The target is a thiamine-binding protein domain-containing protein.

Target sequence: MAVVEVSIIPIGTETPSLSRYVAECHRVLQKAEGVKYQLTPMNTILEGELDKILSLVRELHEVPFRAGVQRVVTSVKIDDRRDKHLTMQGKVKAVEEKLKSAF

Starting binder sequence: GREARLEEFIQFQRRVTRAEGYSEEEIEEHIARIRVSPDMTIMLMVLIYLSNGRIDEAERFLRRFGSLASDEEFHWEVIKEYQ

All structures and outcomes described here come from computation, and none rests on a measurement.

## Methionine 40 to valine

As a result of M40V, predicted affinity toward the target is gained. In binder helix 3, Met40 rests against the target's Pro10, Tyr21 and Val22. Valine keeps Tyr21 and Val22 and exchanges Pro10 for Leu18. A compact, branched side chain may fit this hydrophobic patch at less cost in flexibility. The variant becomes the parent sequence.

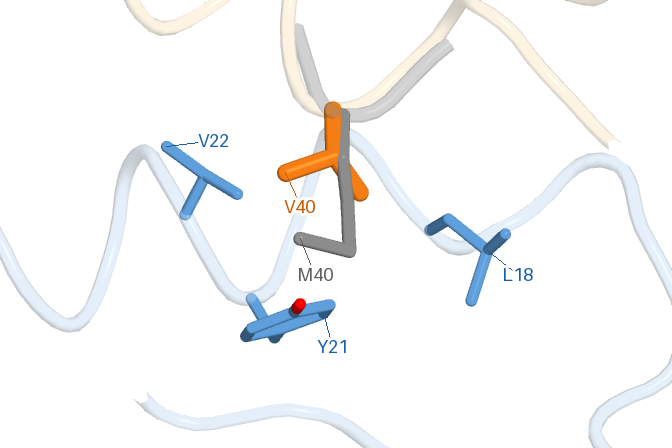
M40V near target Leu18, Tyr21 and Val22, with the old binder laid onto the new pose; in all close-ups the old side chain is gray, the new one orange and target residues blue. In every panel, a dashed line is a polar contact in that particular model; the text follows the consensus of the predictions, so the two can differ.

## Isoleucine 48 to tyrosine

If I48Y is made, binding is predicted to be much poorer. Ile48, also in helix 3, lies against the target's Leu39, Thr40, Pro41 and Leu99, whereas tyrosine retains only Leu39. The long, rigid ring probably cannot occupy the space that accommodates isoleucine. Ile48 is kept.

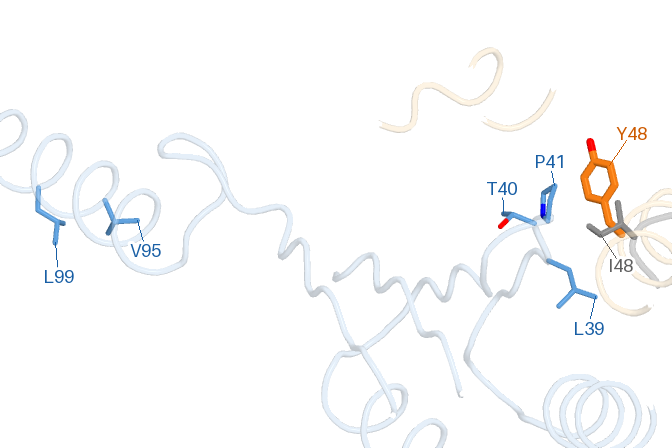
I48Y with target Leu39, Thr40, Pro41, Val95 and Leu99.

## Threonine 17 to aspartate

Against the target, the T17D variant is predicted to perform worse than the parent sequence. Both side chains touch the target's Met42 from helix 1. Elsewhere, binder His30 gains a hydrogen bond to the backbone of target Pro41, and binder Leu47 loses contact with target Val22. These changes do not clearly explain the result. Thr17 stays.

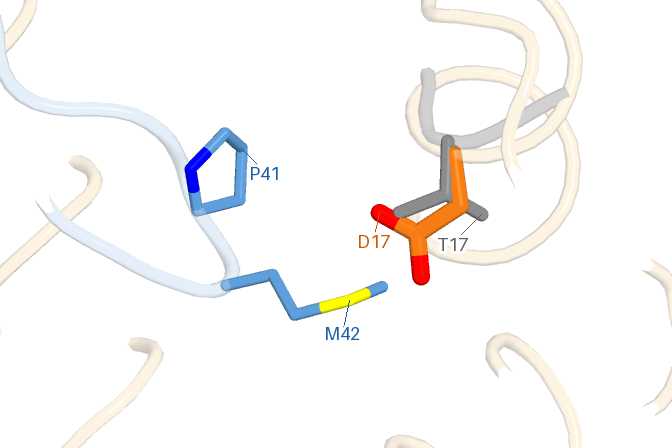
T17D with target Pro41 and Met42.

## Serine 51 to aspartate

With S51D, predicted affinity rises. Ser51 in helix 3 only grazes the target's His26, while aspartate lies against His26 and Tyr37 and hydrogen-bonds to both. The longer carboxylate side chain appears to reach donors that serine cannot. Binder Ser70 also gains a hydrogen bond to the backbone of target Pro16. The substitution joins M40V in the parent sequence.

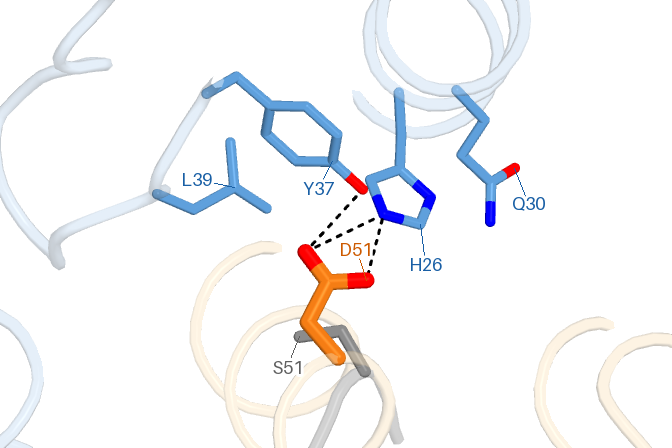
S51D with target His26, Gln30, Tyr37 and Leu39.

## Leucine 44 to arginine

If L44R is made, binding is expected to be better. Leu44 in helix 3 contacts the target's Val22. Arginine instead lies along target Asn43 and hydrogen-bonds to Thr44 and to the backbone of Thr40, Pro41 and Asn43. Its guanidinium group is well suited to exposed backbone carbonyls, which likely outweighs the lost hydrophobic contact. L44R is carried forward.

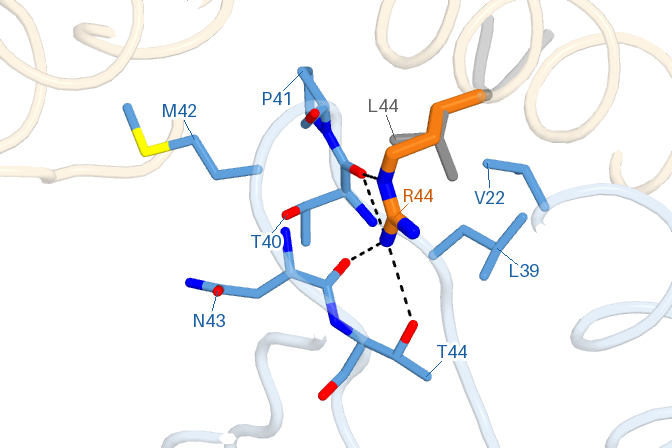
L44R with target Val22 and the stretch from Leu39 to Thr44.

## Glutamate 20 to serine

The E20S variant performs on par with the parent sequence in the predictions. Glu20 in helix 1 touches the target's Thr40; serine gives this up and merely brushes target Ala94 and Val95. The Thr40 contact therefore seems to contribute little. Glu20 is retained.

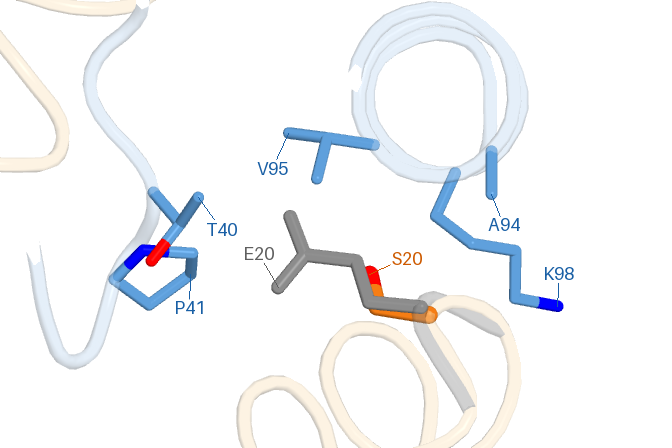
E20S with target Thr40, Pro41, Ala94, Val95 and Lys98.

## Aspartate 39 to asparagine

As a result of D39N, predicted affinity is neither gained nor lost. Either residue, in helix 3, only skims the target's Ser19. Binder Asp71 trades its salt bridge with target Arg20 for hydrogen bonding to Ser19, while binder Val40 and Phe74 lose contact with target Leu18 and Ser19, respectively. These shifts may offset one another. The substitution is not kept.

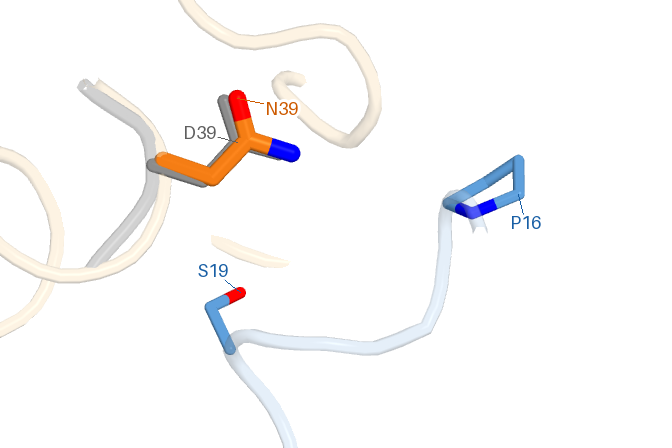
D39N with target Pro16 and Ser19.

## Valine 16 to leucine

If V16L is made, modelled binding is comparable. Val16 in helix 1 meets the target's Pro41, and leucine keeps that contact while extending to target Lys98. Added contact with a flexible lysine may be worth little. The parent sequence keeps valine.

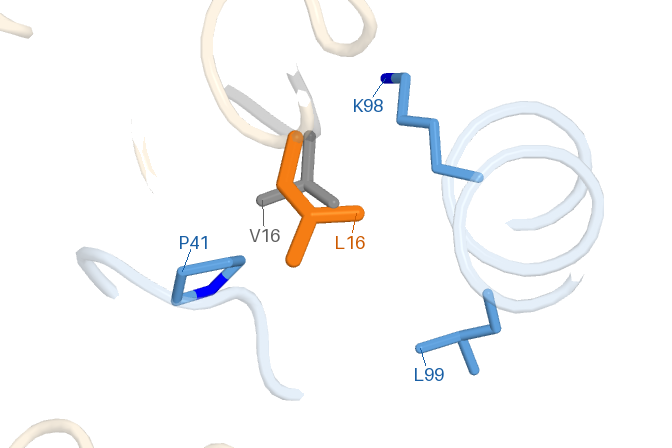
V16L with target Pro41, Lys98 and Leu99.

## Glutamate 20 to aspartate

Against the target, the E20D variant is predicted to match the parent sequence. The shorter acid leaves the target's Thr40 and forms a salt bridge with Lys98, while binder Tyr22 gains contact with target Asn43. Together with E20S, this suggests a tolerant position, where water may weaken any charge pairing. Glu20 again stays.

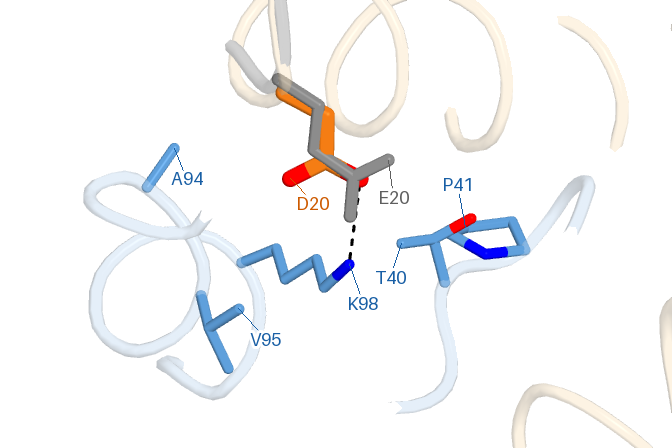
E20D with target Thr40, Pro41, Ala94, Val95 and Lys98.

## Glutamate 81 to glycine

E81G leaves predicted affinity about where it was. Glu81 in helix 5 forms a salt bridge with the target's Arg27, and glycine makes no lasting target contact. This ion pair near the binder's C-terminus thus appears dispensable. The substitution is not adopted.

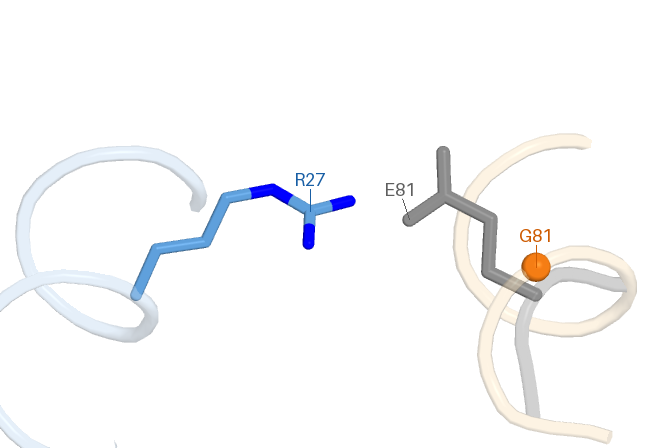
E81G with target Arg27.

## Phenylalanine 12 to tyrosine

If F12Y is made, binding is expected to be similar. Either ring, projecting from helix 1, rests against the target's C-terminal Phe103, and binder Glu20 picks up a contact with target Ala94. The aromatic pairing is preserved, and the added hydroxyl makes no evident bond to the target. Phe12 remains.

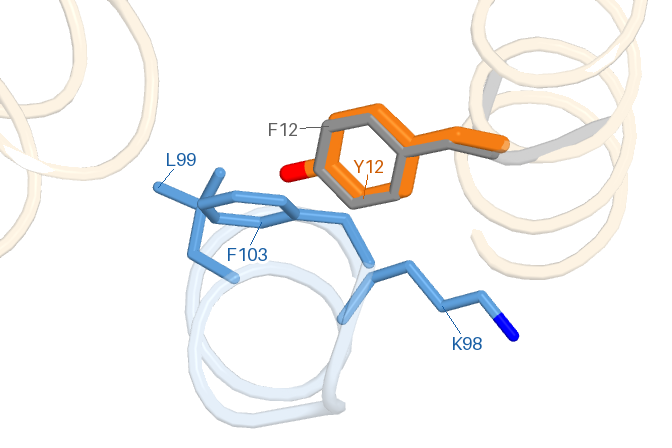
F12Y with target Lys98, Leu99 and Phe103.

## Histidine 30 to tyrosine

The H30Y variant is computed to perform about as well as the parent sequence. His30 in helix 2 lies against the target's Met42, and tyrosine covers Pro41 as well. Either ring seems adequate beside the methionine, with little return from the extra surface. His30 is kept.

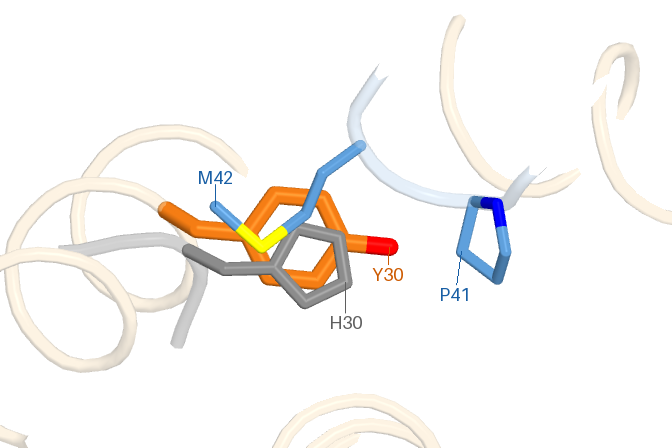
H30Y with target Pro41 and Met42.

## Threonine 17 to aspartate, revisited

As a result of T17D, now made in a parent sequence carrying Asp51 and Arg44, predicted affinity is neither gained nor lost. Both threonine and aspartate again touch the target's Met42. The earlier penalty may have depended on the surrounding interface, although the contacts do not establish this. Threonine is retained.

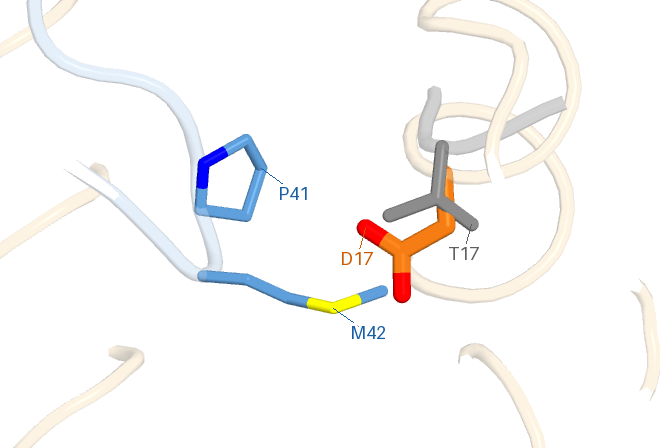
T17D in the later parent sequence, with target Pro41 and Met42.

## Alanine 19 to phenylalanine

If A19F is made, predicted binding is much the same. Ala19 in helix 1 contacts the target's Lys98, whereas phenylalanine only glances off Ala94. The ring presumably finds no pocket to fill at this edge of the interface. The parent sequence is unchanged.

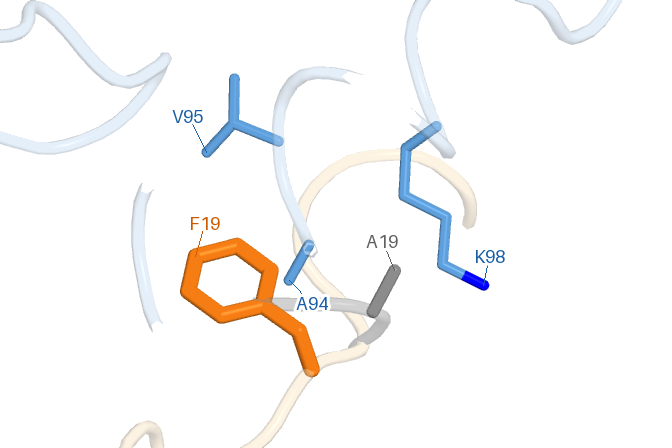
A19F with target Ala94, Val95 and Lys98.

## Arginine 33 to glutamine

Against the target, the R33Q variant is predicted to equal the parent sequence. Arg33 in helix 2 leans on the target's Ile9, which the shorter glutamine scarcely reaches. Neither this contact nor the positive charge seems important. Arg33 stays.

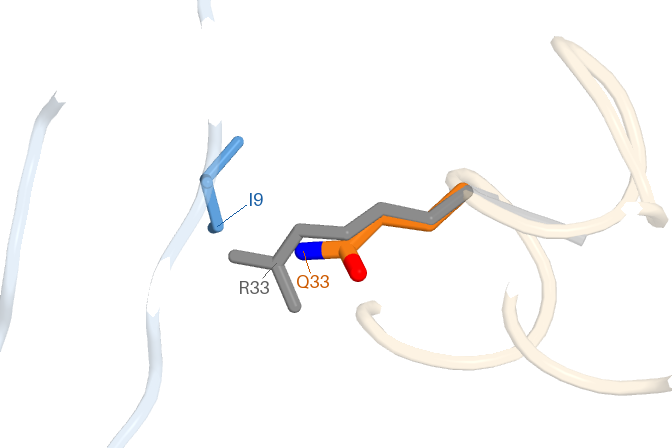
R33Q with target Ile9.

## Leucine 47 to histidine

As a result of L47H, a large amount of predicted affinity is lost. Leu47 in helix 3 sits among the target's Val22, His26 and Leu39. With histidine, the binder shifts and position 47 meets target Ile9 instead. Binder Val40, Arg64 and Asp71 also lose their respective interactions with target Leu18, Phe103 and Arg20. A polar ring probably suits this largely hydrophobic site poorly. Leu47 is kept.

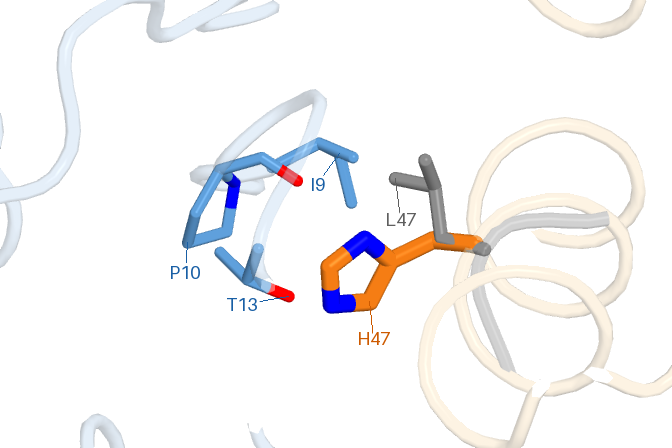
L47H with target Ile9, Pro10 and Thr13, the old binder laid onto the new pose.

## Leucine 47 to glutamine

If L47Q is made, binding is predicted to be far poorer. Where leucine nestles against the target's Val22, His26 and Leu39, the glutamine variant cannot be placed reliably on the target at all. Glutamine is flexible and close to leucine in size, so polarity is the likeliest problem shared with histidine. The substitution is discarded.

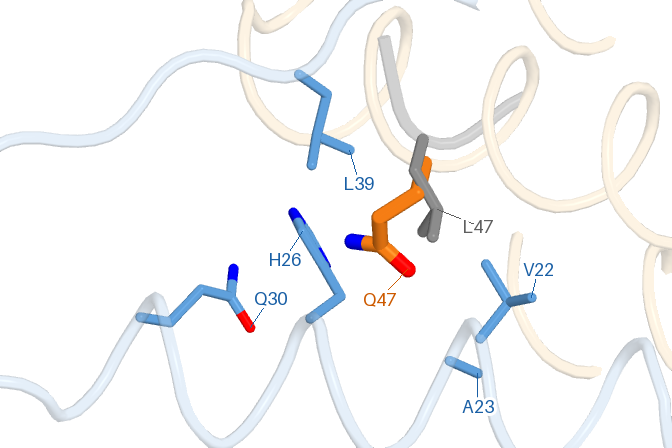
L47Q with target Val22, Ala23, His26, Gln30 and Leu39, the variant laid onto the earlier design's pose.

## The resulting design

The best design combines M40V, S51D and L44R. It is predicted to bind far better than the starting sequence, and its interface is modelled with confidence.

Final binder sequence: GREARLEEFIQFQRRVTRAEGYSEEEIEEHIARIRVSPDVTIMRMVLIYLDNGRIDEAERFLRRFGSLASDEEFHWEVIKEYQ

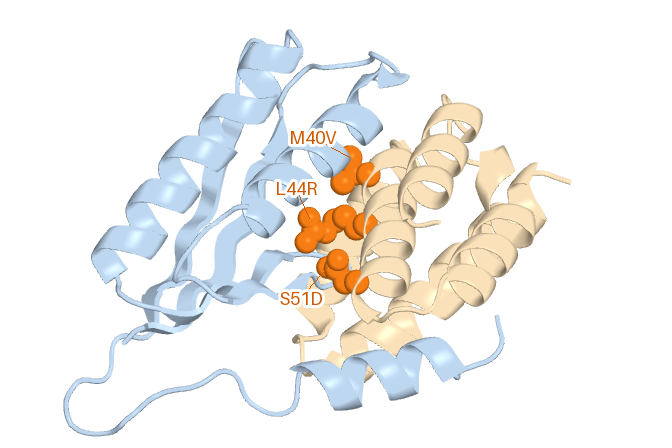
The final complex, with the target pale blue, the binder pale orange and side chains that differ from the start as orange spheres.

The predictions favor a binder whose helix 3 carries the interface. It needs aliphatic side chains of fitting size: valine at position 40 against target Leu18, Tyr21 and Val22; leucine at 47 against Val22, His26 and Leu39; and isoleucine at 48 against Leu39, Thr40, Pro41 and Leu99. Beside these, the models favor polar groups with well-placed partners, namely arginine at 44 for the target's Thr40–Thr44 stretch and aspartate at 51 for its His26 and Tyr37.

Binder positions 12, 16, 19, 20, 30, 33, 39 and 81 tolerate the substitutions tried, and extra contact or a new salt bridge there brings no predicted gain. Aspartate at 17 is at best neutral. The changes most clearly to avoid, according to the predictions, are a polar residue at 47 and a bulky aromatic such as tyrosine at 48.